Substitutions in a nanobody against a Vibrio DUF3316 domain-containing protein

The target, a DUF3316 domain-containing protein from Vibrio (possibly one domain of it): MKKALAMITMMVVSGSVLAATQTKKSEKTIQTEVFNSEQKAQQAGFKIIHDLRELSSEELSFKLGVVEPMIVPDSVKINNSELKVESISVEPDKTSYRGLVNVDYQYDIKDQND

The starting nanobody, numbered sequentially rather than by an antibody scheme: DVQLVESGGGLVQPGGSLRLSCAASGRTSGVKTMGWFRQAPGKEREFIGAIVPSWNFIYYALSEKGRFTISRDNSKNTLYLQMNSLRPEDTAVYYCAAALEAPAFDPSEYDYWGQGTLVTVSS

Modelled complex:
Amino acid sequence: MKKALAMITMMVVSGSVLAATQTKKSEKTIQTEVFNSEQKAQQAGFKIIHDLRELSSEELSFKLGVVEPMIVPDSVKINNSELKVESISVEPDKTSYRGLVNVDYQYDIKDQND
Amino acid sequence: DVQLVESGGGLVQPGGSLRLSCAASGRTSGVKTMGWFRQAPGKEREFIGAIVPSWNFIYYALSEKGRFTISRDNSKNTLYLQMNSLRPEDTAVYYCAAALEAPAFDPSEYDYWGQGTLVTVSS
């Protein structure tokens, strides 16, 4: 700590460094597995929403497919989400179901001001 | 201690559109789900859809065929139900409701109710 404190004294300016950032907004649709029941598709969609809420920003970035080398840490957040259940008719007289979780999200990126 | 007031009901022709509003007031900090229901004459209350505001999450009854859209105005603490392509069978009293848990579906899971607003779809 004493060694780091001496270096911190030299780094008084570090707290005043201004980094420009931009907010990016996007959306993603996450699909459930396919089920033979609307209720199971809906339940699977609720599980996706519940699991998304448990994710850290870093985990959320991976889940949403954010590929940004200059991403601001801890900046990924969900703005809105919506669950719908779609029916899928692959064969006559056979209906399957899938949950569609539409997620509107945002994150910040650092400008290249180095 | 939560008050819900629906508005926007009325008479509309088949194929028409109507937007219902639900103003929430009082001690709303414990509310986790806000939902729309309807009750046609002689029928039980039917779930339409809901929002979980803290999750920013909207969901609908399985029977909903995409004609109705739920939205919310955070600044006014108001829930909306946009109803399009209305049919005579949509005639009902429409209720706004609030629940202390999320998600909620059955009427028994909703703790607070508005007085309802009548929607009549007729030529």

All structures and binding changes were computed rather than measured, and reflect how a structure prediction model scored each variant's interface.

1. The first mutant made the substitution P103Y in CDR3, where the nanobody's Pro103 lay against Phe46 on a target helix. It ranked worse than the start, which remained the working design. No reliable pose was obtained, so the contacts could not explain the loss.

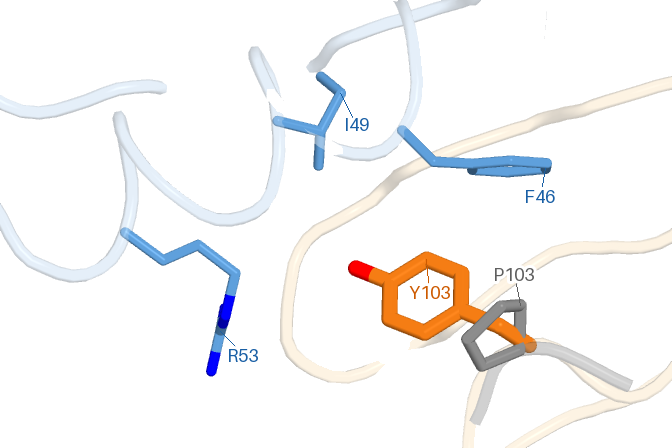
P103Y overlaid on the earlier pose, with the old side chain in gray, the new one in orange and target Phe46, Ile49 and Arg53 in blue. Only one of the repeated predictions is pictured each time, with dashes for its possible hydrogen bonds; the text goes by what most predictions agree on, which may be fewer bonds.

2. F57P and F105I were tried together. Phe57 in CDR2 touched both the target's helix (Phe46, Ile49) and its strand (Ser81, Glu82, Leu83), while Phe105 in CDR3 rested on target Gln42 and Phe46. Predicted binding was reduced, and the binding mode was uncertain. Proline removes the aromatic ring and a backbone NH, which may have disturbed CDR2, but its effect could not be separated from that of F105I.

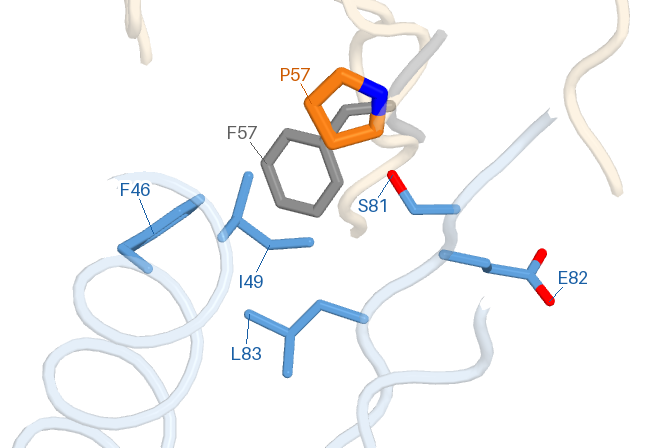
F57P overlaid on the earlier pose, with target Phe46, Ile49, Ser81, Glu82 and Leu83.

3. V52I added a methyl group to a CDR2 residue that had no consistent contact with the target. This mutant was inferior to the start by the score. It could not be placed with confidence, and any effect through the shape of the loop remained a guess.

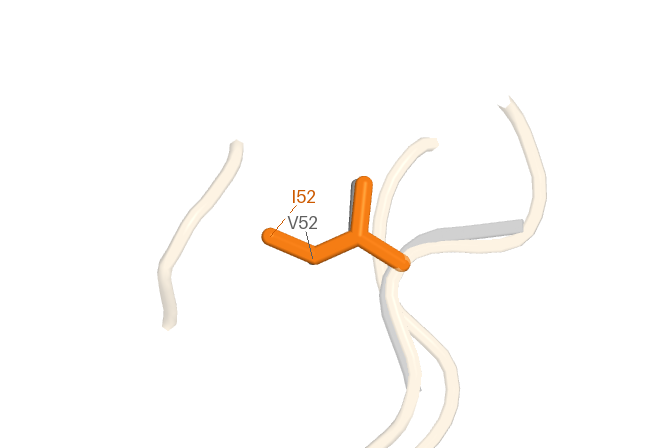
V52I overlaid on the earlier pose, with no target residue near enough to draw.

4. F57I put a branched aliphatic side chain in place of the ring that spanned the target's helix and strand. Predicted affinity was lower than for the start. The new contacts were uncertain, but isoleucine, though hydrophobic, probably could not cover the same surface as a flat phenyl ring.

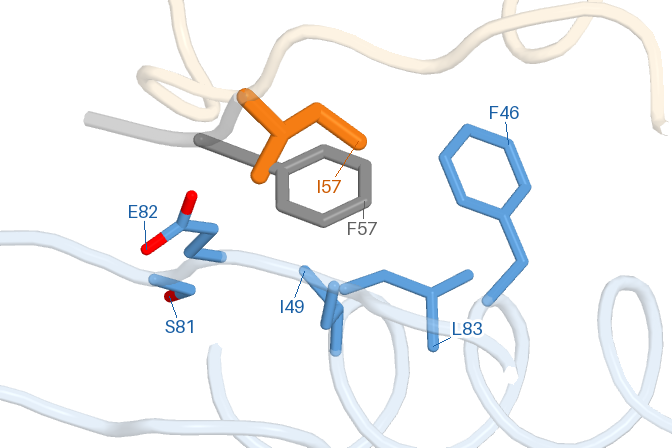
F57I with target Phe46, Ile49, Ser81, Glu82 and Leu83.

5. The next mutant combined V52I, P103Y and D106Q. Of the original residues, only Pro103 had a steady contact, with target Phe46. The combination ranked better than the start and became the working design. Tyr103 lay against Phe46, and the nanobody's Asn56 gained a contact with target Asn80, while neither Ile52 nor Gln106 in CDR3 consistently reached the target. Since V52I and P103Y had each ranked worse alone, their effects apparently depended on context. Removing the charge at 106 may have mattered, but D106Q was never tested by itself.

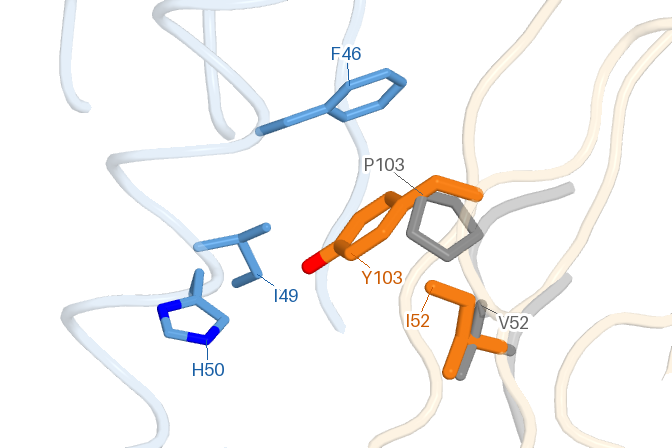
P103Y and V52I with target Phe46, Ile49 and His50.

6. F57Y and Y103F added a hydroxyl to one ring and removed it from another. Both old residues touched target Phe46, and Phe57 also reached Ile49 and the strand. The mutant was predicted to bind much more weakly than the working design and gave no dependable pose. The site around residue 57 may have had no room for a polar hydroxyl, although either substitution could have been responsible.

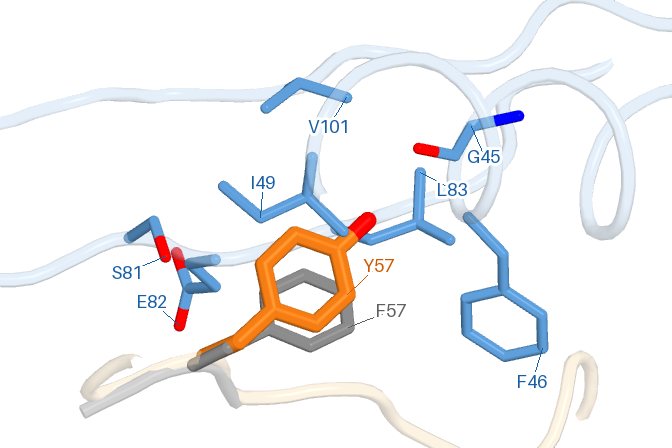
F57Y overlaid on the earlier pose, with target residues including Gly45, Phe46, Ile49, Leu83 and Val101.

7. W55E replaced a CDR2 tryptophan that, in the working design, lay against target Ile49 and Arg53. Predicted binding was greatly reduced, and the model did not settle on a pose. Glutamate can pair with arginine, but this position seemed to need a broad nonpolar face against Ile49 and the arginine side chain.

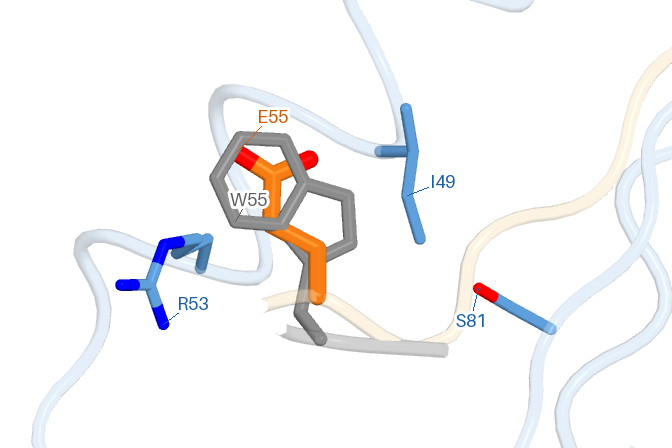
W55E overlaid on the earlier pose, with target Ile49, Arg53 and Ser81.

8. F57N introduced a small amide where the phenyl ring had met target Phe46, Ile49 and the strand from Ser81 to Leu83. It ranked far worse. No trustworthy contacts emerged, but a short polar side chain would be expected to fill this largely hydrophobic patch poorly.

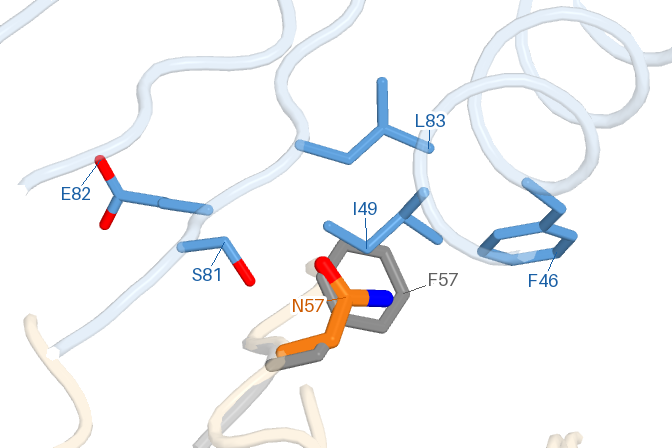
F57N overlaid on the earlier pose, with target Phe46, Ile49, Ser81, Glu82 and Leu83.

9. F57M, Y103L and F105Y changed three nanobody rings that all touched target Phe46, with Phe105 also meeting Gln42. The result was far inferior by the score, and its placement was unreliable. Loss of aromatic packing around Phe46 was a plausible cause, though no single substitution could be blamed.

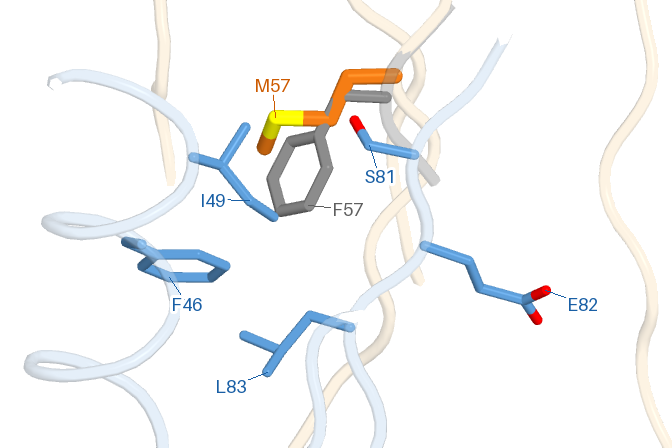
F57M with target Phe46, Ile49, Ser81, Glu82 and Leu83.

10. I58S altered a CDR2 residue that touched target Glu82 and formed backbone hydrogen bonds with the backbone of Ser81 and Leu83. Predicted affinity was much lower, with no well-defined pose. Serine could in principle make the same hydrogen bonds, so the loss suggested that the β-branched isoleucine supplied useful packing or held the backbone extended for strand pairing.

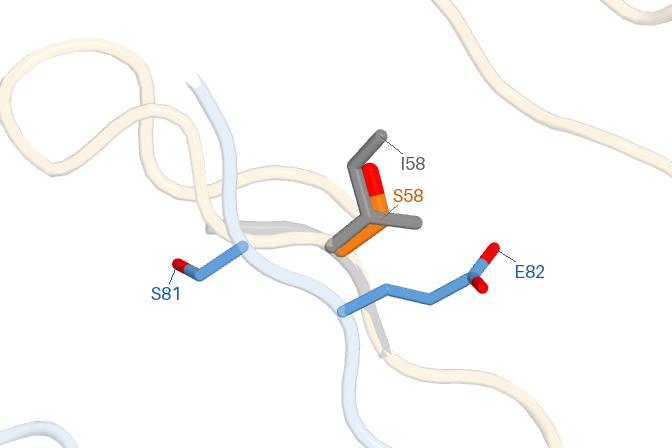
I58S overlaid on the earlier pose, with target Ser81 and Glu82.

11. W55Y exchanged the indole lying on target Ile49 and Arg53 for a phenol. This mutant ranked far worse than the working design. Its contacts could not be read reliably, but an aromatic ring was apparently not sufficient. The polar hydroxyl may have been poorly accommodated.

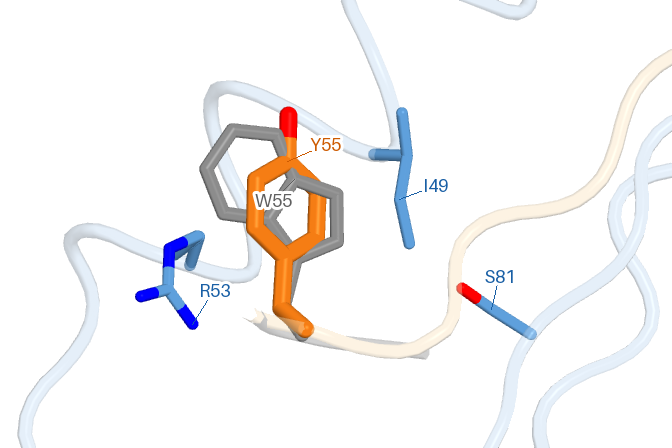
W55Y with target Ile49, Arg53 and Ser81.

12. F57L placed leucine at the position bridging Phe46 and Ile49 of the target's helix and Ser81 to Leu83 of its strand. It was predicted to bind much more weakly, and the pose was uncertain. Together with the other replacements at 57, this suggested a need for the size and flat shape of phenylalanine as well as its hydrophobicity.

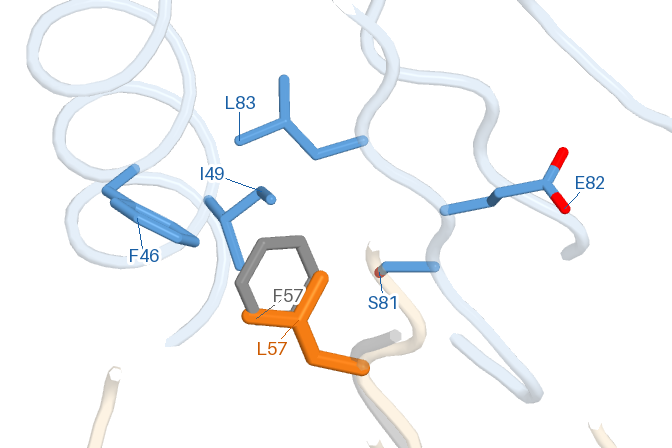
F57L with target Phe46, Ile49, Ser81, Glu82 and Leu83.

13. F105T put a small polar residue in place of the CDR3 ring resting on target Gln42 and Phe46. Predicted binding was greatly improved, and this mutant became the working design. Thr105 only grazed Gln42, and the nanobody's Tyr60 lost its hydrogen bond to target Glu82, so the contacts did not account for the gain. One possibility was that a smaller residue eased crowding around Phe46, where Tyr103 also sat.

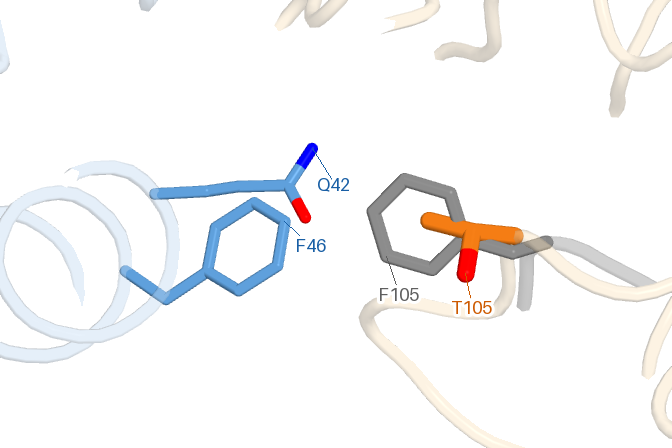
F105T with target Gln42 and Phe46.

14. W55F was paired with A102E. At this stage Trp55 rested on target Arg53, and Ala102 in CDR3 made no lasting contact. The mutant was superior by the score, so both substitutions were carried forward. Phe55 touched target Ile49, Arg53 and Ile78, Glu102 formed a salt bridge with Arg53, and Tyr103 gained a hydrogen bond to the same arginine. A compact nonpolar ring probably suited the two isoleucines while the carboxylate complemented the positive charge, but the share of each substitution was unknown.

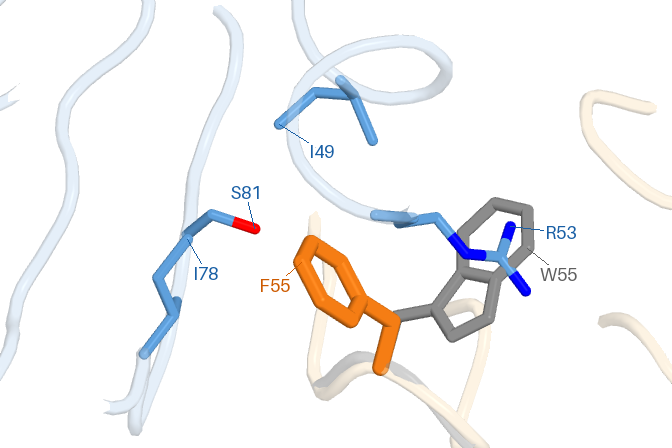
W55F with target Ile49, Arg53, Ile78 and Ser81.

15. F55K, N56R and Y59N all fell in CDR2. Phe55 had touched target Ile49, Arg53 and Ile78, and Tyr59 had leaned on Phe46. Asn56 had contacted target Asn80 and hydrogen-bonded to the backbone of Asn79 and Ser81. Predicted affinity was far lower, and no credible pose remained. Losing two rings, losing the asparagine side chain or adding positive charge near Arg53 could each have contributed.

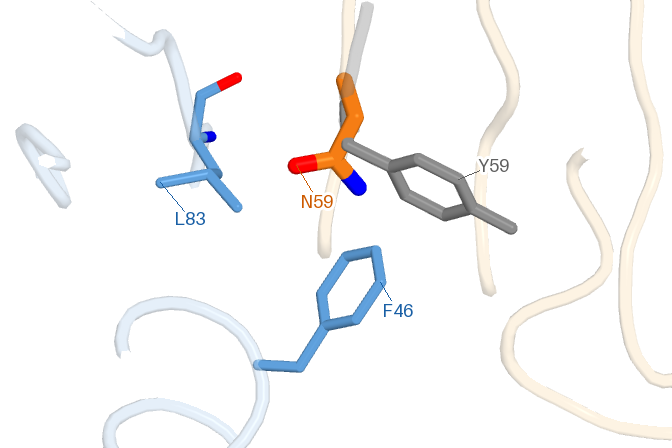
Y59N overlaid on the earlier pose, with target Phe46 and Leu83.

16. F55D put a short acidic side chain where the ring had met target Ile49, Arg53 and Ile78. It ranked far worse. The nanobody adopted a different pose, in which Asp55 touched and hydrogen-bonded to target His50, made a backbone hydrogen bond with Arg53 and sat close to the similarly charged Glu54. As with W55E, an acid seemed unable to replace nonpolar packing here, and repulsion may have added to the cost.

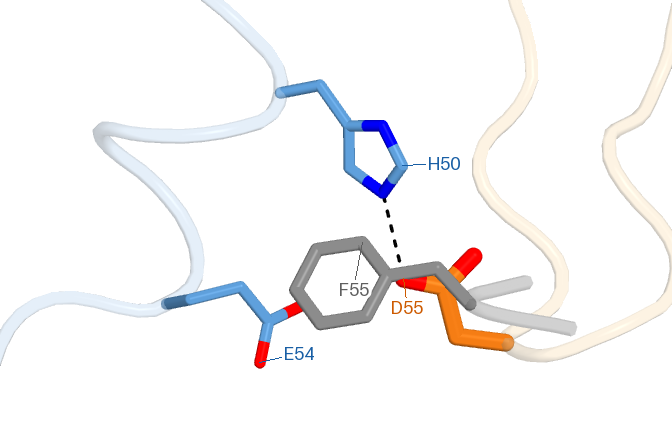
F55D with the old binder overlaid on the new pose, beside target His50 and Glu54.

17. Y103V shortened the CDR3 residue that lay on target Phe46 and hydrogen-bonded to Arg53. Predicted binding was reduced, so the working design was kept. Val103 still touched Phe46 but made no bond to Arg53. Elsewhere, the nanobody's Ile58 gained a contact with target Glu82, and its Tyr60 a backbone hydrogen bond with Gln42. These apparently did not make up for losing the tyrosine's reach.

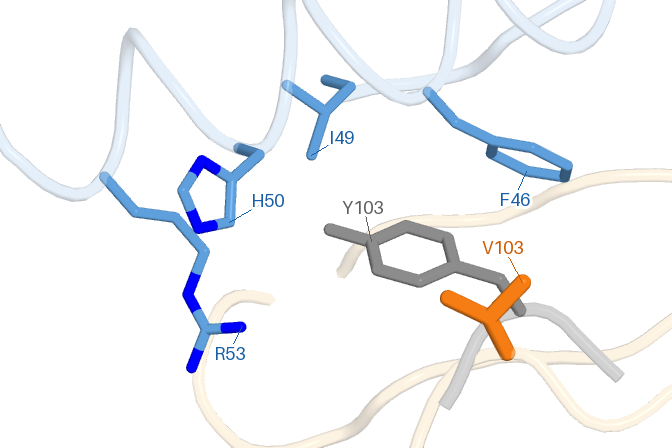
Y103V with target Phe46, Ile49, His50 and Arg53.

The best design overall was mutant 14, which carried V52I, W55F, A102E, P103Y, F105T and D106Q. It ranked far better than the start, and its interface was predicted with confidence.

Its sequence: DVQLVESGGGLVQPGGSLRLSCAASGRTSGVKTMGWFRQAPGKEREFIGAIIPSFNFIYYALSEKGRFTISRDNSKNTLYLQMNSLRPEDTAVYYCAAALEEYATQPSEYDYWGQGTLVTVSS

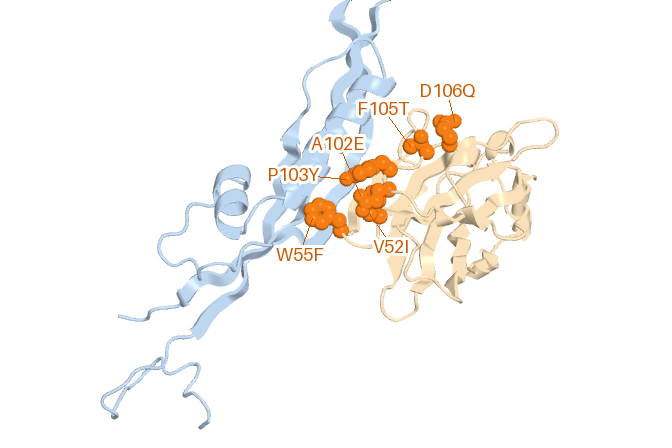
The whole final complex, with the target in pale blue, the nanobody in pale orange and side chains that differ from the start as orange spheres.

Against this target, the predictions favored a binder anchored by CDR2. Its Asn56 and Ile58 paired with the backbone of the target strand at Ser81 and Leu83, and isoleucine was strongly preferred to serine at 58. Phenylalanine was favored at 57, bridging helix and strand, as was a nonpolar aromatic ring at 55, against target Ile49, Arg53 and Ile78. The nanobody's Tyr59 covered target Phe46, its framework Tyr60 met Glu82 and Lys84, and its Leu62 met Glu38, Gln39, Gln42 and Val85, although none of these three was varied alone.

In CDR3, the favored arrangement had a small threonine at 105, an acid at 102 to pair with target Arg53, and a tyrosine at 103 reaching both Phe46 and Arg53. That tyrosine was favored only in the company of other substitutions. Ser54 in CDR2 also hydrogen-bonded to the target's Arg53. The predictions argued against every replacement tried for Phe57, against an acid or tyrosine at 55, and against trimming Ile58 to serine or Tyr103 to valine.